Student: The target is nucleoside-triphosphatase THEP1 from Methanocaldococcus jannaschii.

Target sequence: MRIFITGMPGVGKTTLALKIAEKLKELGYKVGGFITKEIRDGGKRVGFKIITLDTNEETILAYVGDGKIKVGKYAVFIENLDNVGVEAIKRALKDADIIIIDELGAMEFKSRKFSEVVDEVIKSDKPLLATLHRNWVNKFKDKGELYTLTIENREKLFEEILNKILAGLK

Starting minibinder: MEPRRRVRITFEDKVVEMEVDQSELRRLLPALARLPVRLTVEVARLDENGNEISGSIIKLPLN

In silico complex, binder last:
Amino acid sequence: MRIFITGMPGVGKTTLALKIAEKLKELGYKVGGFITKEIRDGGKRVGFKIITLDTNEETILAYVGDGKIKVGKYAVFIENLDNVGVEAIKRALKDADIIIIDELGAMEFKSRKFSEVVDEVIKSDKPLLATLHRNWVNKFKDKGELYTLTIENREKLFEEILNKILAGLK
Amino acid sequence: MEPRRRVRITFEDKVVEMEVDQSELRRLLPALARLPVRLTVEVARLDENGNEISGSIIKLPLN
């Protein structure tokens, strides 16, 4: 079982993924992987942080400024992604009931290790819920079920996706 | 000891209640989610006296 969520920036993909993770944990399932939250300063987005779903470890994924590896105005901290995010996925491959990855996108795919571990997740048939940046939809749409999140369908998609996950868990 | 849960399953005008441990719940929920019928499932945590812990109810509209 693999479920992918796409949608416009700011539509609430991270919120949906986190709500699903929280509900599954409340039901006693082991949820691994990570989500990404914005870092804001005075209402202006200045970066992104990773939060692991099994251990609640946090690290900076990206921040405005200069750097060796960039996406748009953000320097991307590949070592943080590898040491925290990729490692969370590896733990989840071993011990989780489901892996949640928010997001499969430009910043994350700057890491070779991230790309490799995502391929491993897909090969493993471990239950997966992932959010997709719109530019990665074509790469992943045939590897699972794709849902498009809108402001109008958020409640219904939450219920539908949660039901699909429960039906696919062992 | 595993936490005890009360499961209430509503199908049309019928209600079935049962008490399960976590191991039983893990097997039950996927099975209910696979049924080709519309169900409402409520899962509550129980305290040591067998009473539902307030605010612990998870409501799952399935299928």

All structures and outcomes here are computed predictions, with nothing measured at the bench. What do Q22V, L29A and R34I do to the binder?

Tutor: This mutant underperforms in silico, so the starting design remains the template. Originally, Gln22 hydrogen-bonds to the backbone of target Leu27, Leu29 packs against that leucine, and Arg34 bonds to the target backbone at Ala167 and Leu169. The mutant cannot be placed reliably, perhaps because valine and isoleucine lack hydrogen-bonding side chains and alanine offers less surface.

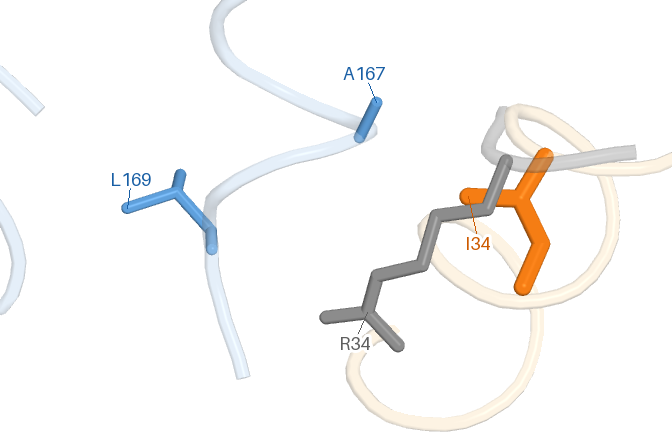
R34I near target Ala167 and Leu169, with the old side chain gray, the new one orange and target residues blue. Here and below, any dashes link polar atoms that lie close in one sampled model; only those that persist from model to model count as bonds in the text.

Student: What about I58V with P61K?

Tutor: The pair outperforms in silico and becomes the template. The smaller Val58 still rests against target Glu26 and Leu27, though not Lys23. Lys61 keeps proline's contact with target Glu159 and adds a salt bridge. That may outweigh the binder's lost contacts with target Leu169, but neither change is tested alone.

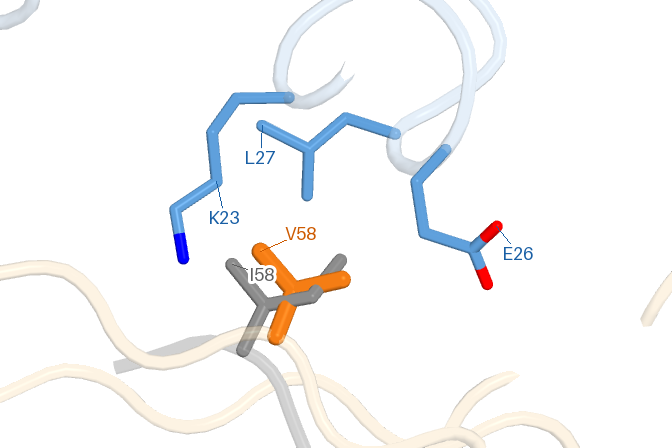
I58V beside target Lys23, Glu26 and Leu27.

Student: And V58H?

Tutor: It underperforms in silico. Histidine hydrogen-bonds to target Glu26 but gives up Leu27, and binder Lys61 loses its salt bridge. A polar bond seems a poor substitute for nonpolar packing here.

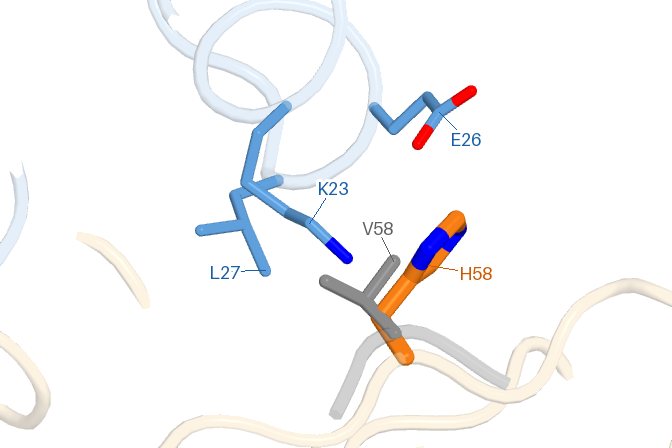
V58H beside target Lys23, Glu26 and Leu27.

Student: How do R26T, K59D and N63Q fare?

Tutor: They underperform heavily in silico. In the template, Arg26 lies against target Tyr29 and pairs with Asp97, while the backbones of Lys59 and Asn63 bond to target Lys23 and Asn163, respectively. The mutant's placement is too uncertain to show what survives.

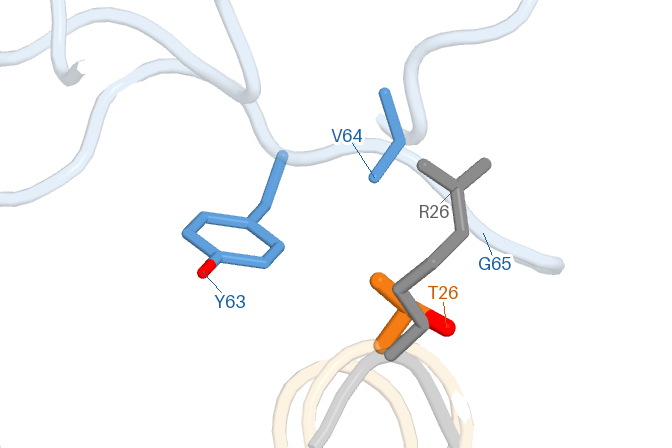
R26T with target Tyr63, Val64 and Gly65, the template overlaid on the mutant's pose.

Student: What does L25I do?

Tutor: In silico, it underperforms. Leu25, in the binder's first helix, only grazes target Leu27, and isoleucine brushes Tyr29 too. Binder Arg26 stops packing against that tyrosine, so the branched replacement may disturb its neighbour.

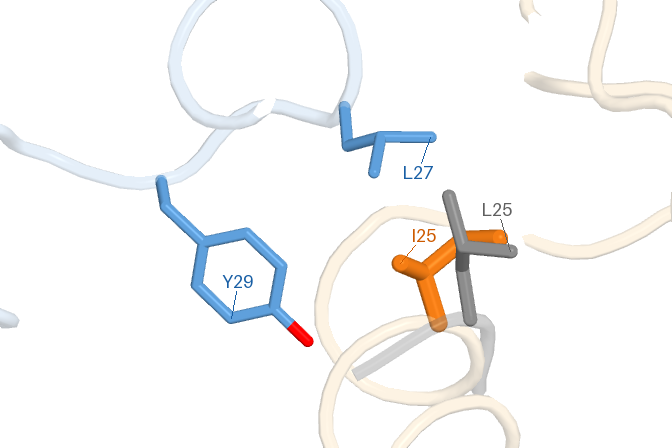
L25I near target Leu27 and Tyr29.

Student: And A44V, V58T and K61R together?

Tutor: They match the template in silico and are not kept. Binder position 44 has no stable target contact either way. Thr58, similar in size to valine, retains target Leu27 while bonding to Glu26 and touching Lys23. Arg61 meets target Glu159 without the salt bridge, so gains and losses may cancel.

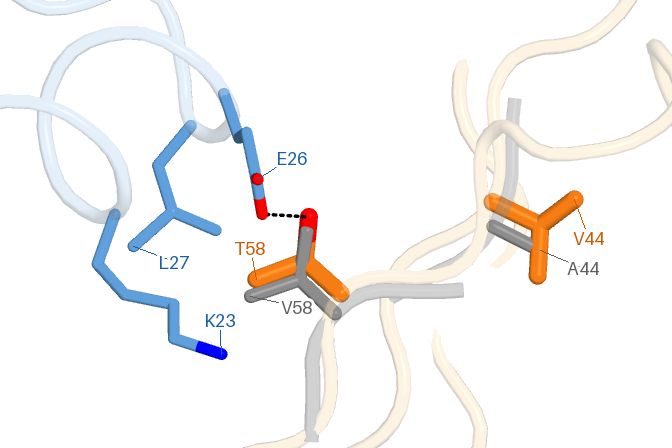
V58T and A44V, with target Lys23, Glu26 and Leu27.

Student: What happens with P30M and V58K?

Tutor: The mutant underperforms by a wide margin in silico, with no dependable docking. Binder Pro30 only skims the target, whereas Val58 sits against target Glu26 and Leu27. A long, charged lysine may suit that leucine poorly, though methionine could also contribute.

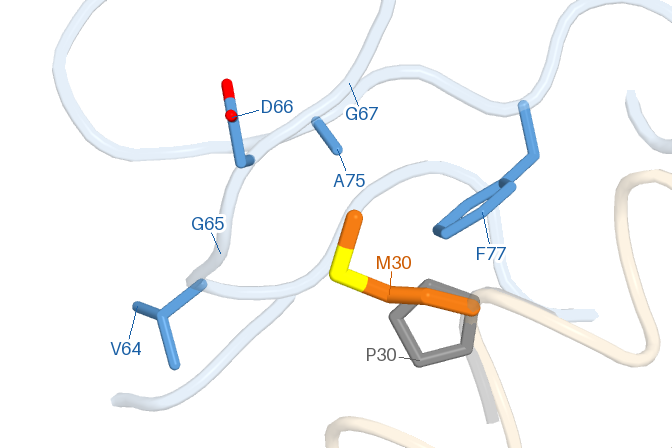
P30M with target residues including Val64, Ala75 and Phe77, the template overlaid on the mutant's pose.

Student: How about Q22R, P30A and L62R?

Tutor: These greatly underperform in silico. They replace binder Gln22, which bonds to target Leu27's backbone, the lightly touching Pro30, and Leu62, which packs against target Asn163. Without a trustworthy pose, the contacts cannot single out a cause.

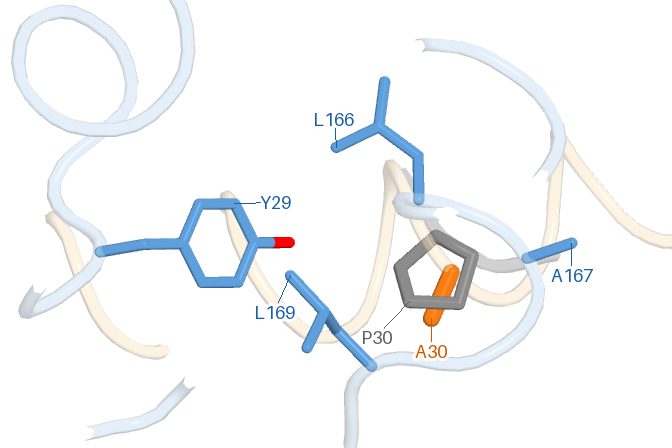
P30A with target Tyr29, Leu166, Ala167 and Leu169.

Student: And L62F alone?

Tutor: It comes out about level in silico, so Leu62 stays. The larger ring keeps target Asn163 and reaches Leu166, but binder Asn63 loses its backbone bond to that asparagine, possibly offsetting the extra packing.

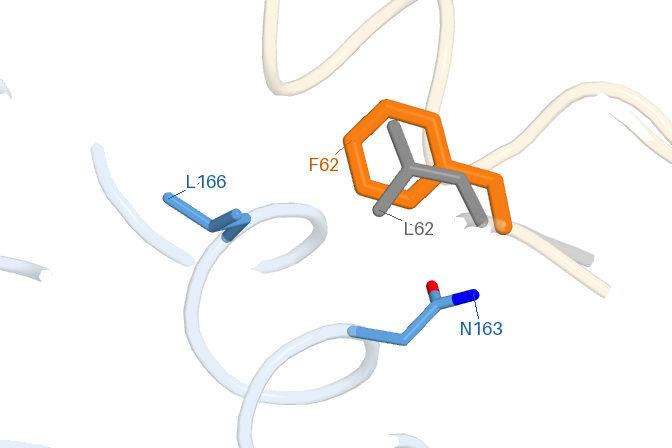
L62F beside target Asn163 and Leu166.

Student: What about S56K?

Tutor: This change underperforms in silico. Neither serine nor lysine in this binder loop touches the target consistently, and the contacts do not explain the decline.

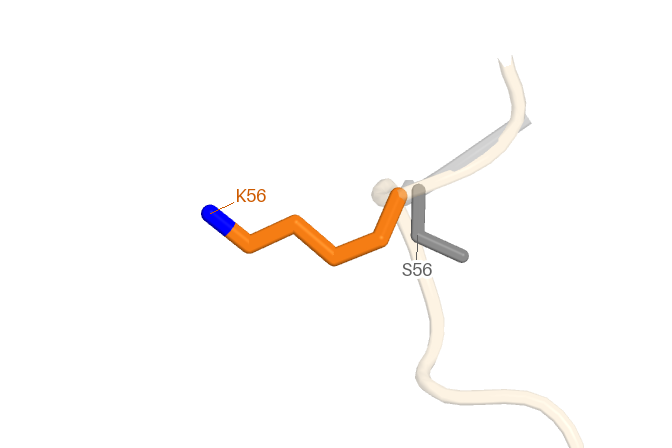
S56K, with no target residue close enough to draw.

Student: How does R26K do?

Tutor: It slightly outperforms in silico and is carried forward. Lysine preserves both the packing against target Tyr29 and the salt bridge to Asp97. Elsewhere, contacts with target Leu169 return while the bridge to Glu159 goes, leaving the source of the small gain unclear.

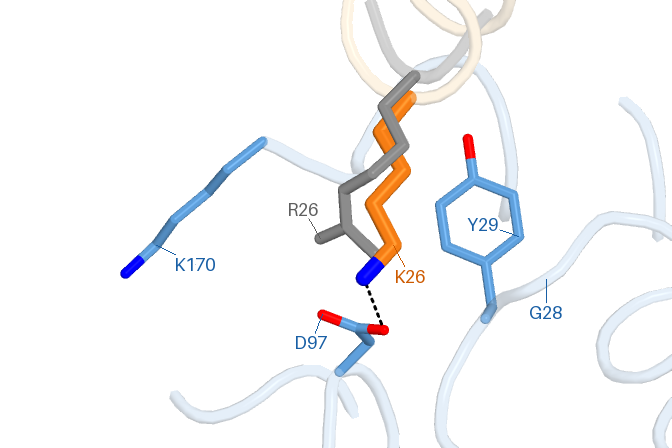
R26K among target Gly28, Tyr29, Asp97 and Lys170.

Student: What of P30A, N49D and K59D?

Tutor: Little changes in silico, and the template stands. Ala30 only brushes target Leu169, where proline packed, and binder position 49 still makes no lasting contact. Asp59 bonds to target Lys23 through its own backbone, which needs no particular side chain.

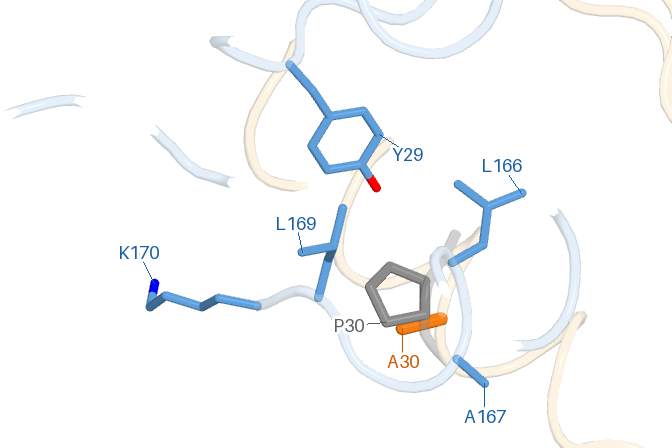
P30A near target Tyr29, Leu166, Ala167, Leu169 and Lys170.

Student: And K26I, L29E and V43M?

Tutor: That mutant underperforms severely in silico and has no convincing placement. Isoleucine cannot form Lys26's salt bridge with target Asp97. Binder Leu29 and Val43 both cover target Leu27, where a charge or a longer chain may fit badly. Any of these could be responsible.

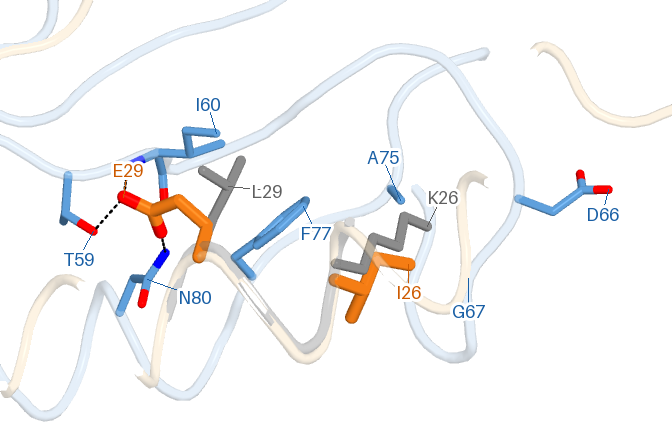
L29E and K26I with target residues including Ile60, Asp66 and Phe77, the template overlaid on the mutant's pose.

Student: What do L25F, K61N and N63Q give?

Tutor: Roughly a tie in silico, so none is retained. Phe25 packs against target Leu27, but binder Val43 loses that contact. Likewise, Asn61's backbone bonds to target Asn163, while Gln63 drops the bond Asn63 made there. The contacts seem to be traded around.

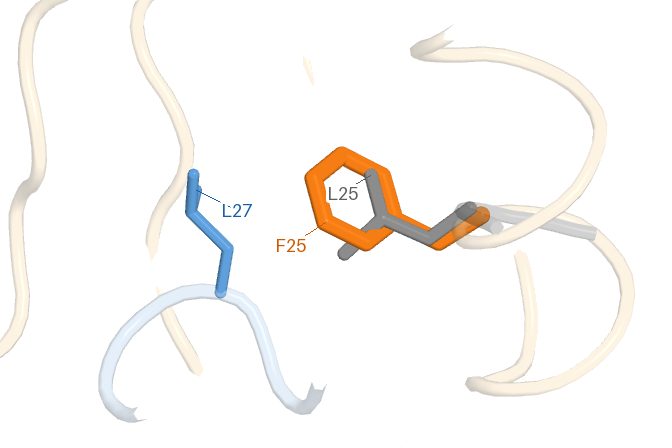
L25F beside target Leu27.

Student: How about V15T, K26R and P30A?

Tutor: Together they narrowly outperform in silico and form the new template. Binder position 15 has no regular target contact, the restored Arg26 holds target Tyr29 and Asp97 as lysine did, and Ala30 eases off target Leu169. The backbones of binder Ala33 and Lys59 gain bonds to target Asn163 and Lys23, respectively. A subtle repositioning may help, but no single change earns the credit.

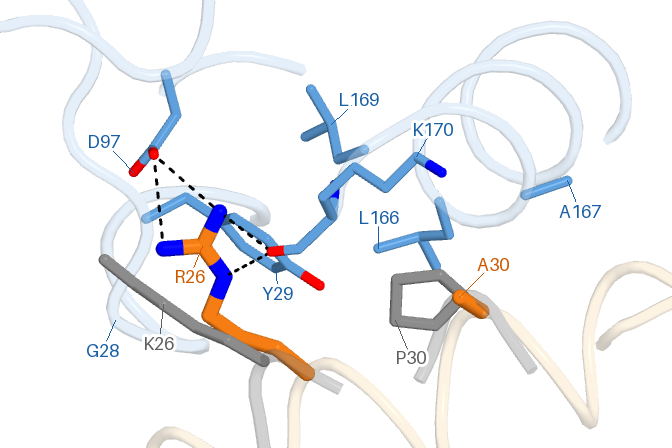
K26R and P30A with target residues including Tyr29, Asp97 and Leu169.

Student: And R26E with A33P?

Tutor: They underperform sharply in silico, leaving the pose uncertain. Glutamate reverses the charge that paired with target Asp97. Binder Ala33 nestles against target Leu166 and Ala167, and proline there could distort the binder's helix. Either might explain the loss.

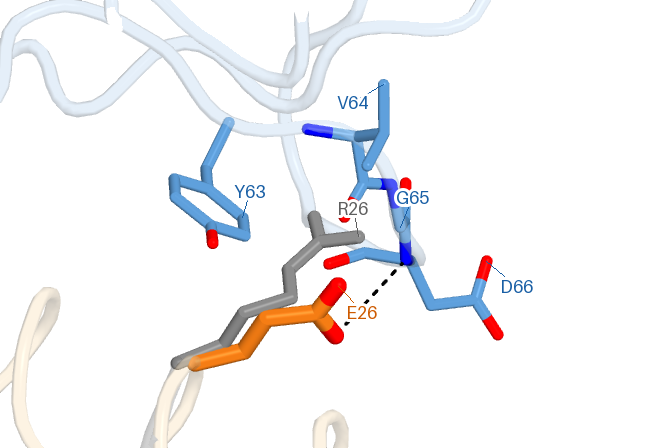
R26E with target Tyr63, Val64, Gly65 and Asp66, the template overlaid on the mutant's pose.

Student: Which design is best overall?

Tutor: The one differing from the start by V15T, P30A, I58V and P61K. It far outperforms the start in silico, with moderate confidence in its predicted interface.

Final sequence: MEPRRRVRITFEDKTVEMEVDQSELRRLLAALARLPVRLTVEVARLDENGNEISGSIVKLKLN

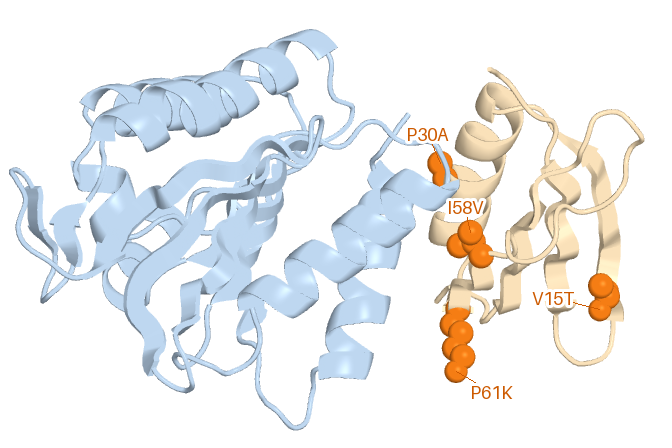
The final complex, with the target pale blue, the binder pale orange and side chains that differ from the start as orange spheres.

Student: So what does this target want from a binder?

Tutor: The predictions favor nonpolar side chains around target Leu27, supplied by binder Leu29, Val43, Val58 and Leu60. At binder position 58, a compact branched residue appears to fit better than histidine. Position 26 favors arginine or lysine, long enough to lie along target Tyr29 and charged to pair with Asp97.

The favored binder also keeps a small Ala33 against target Leu166 and Ala167, and Lys61 beside target Glu159, although that salt bridge does not persist. Binder Arg5, Gln22 and Arg34 provide hydrogen bonds to the target backbone, and binder Asn63 bonds to target Asn163.

The predictions disfavor L25I, S56K and V58H individually. They also argue against removing the positive charge at binder position 26, adding charge at 29 or 58, or placing proline at 33, though those warnings rest on mutants with several changes at once.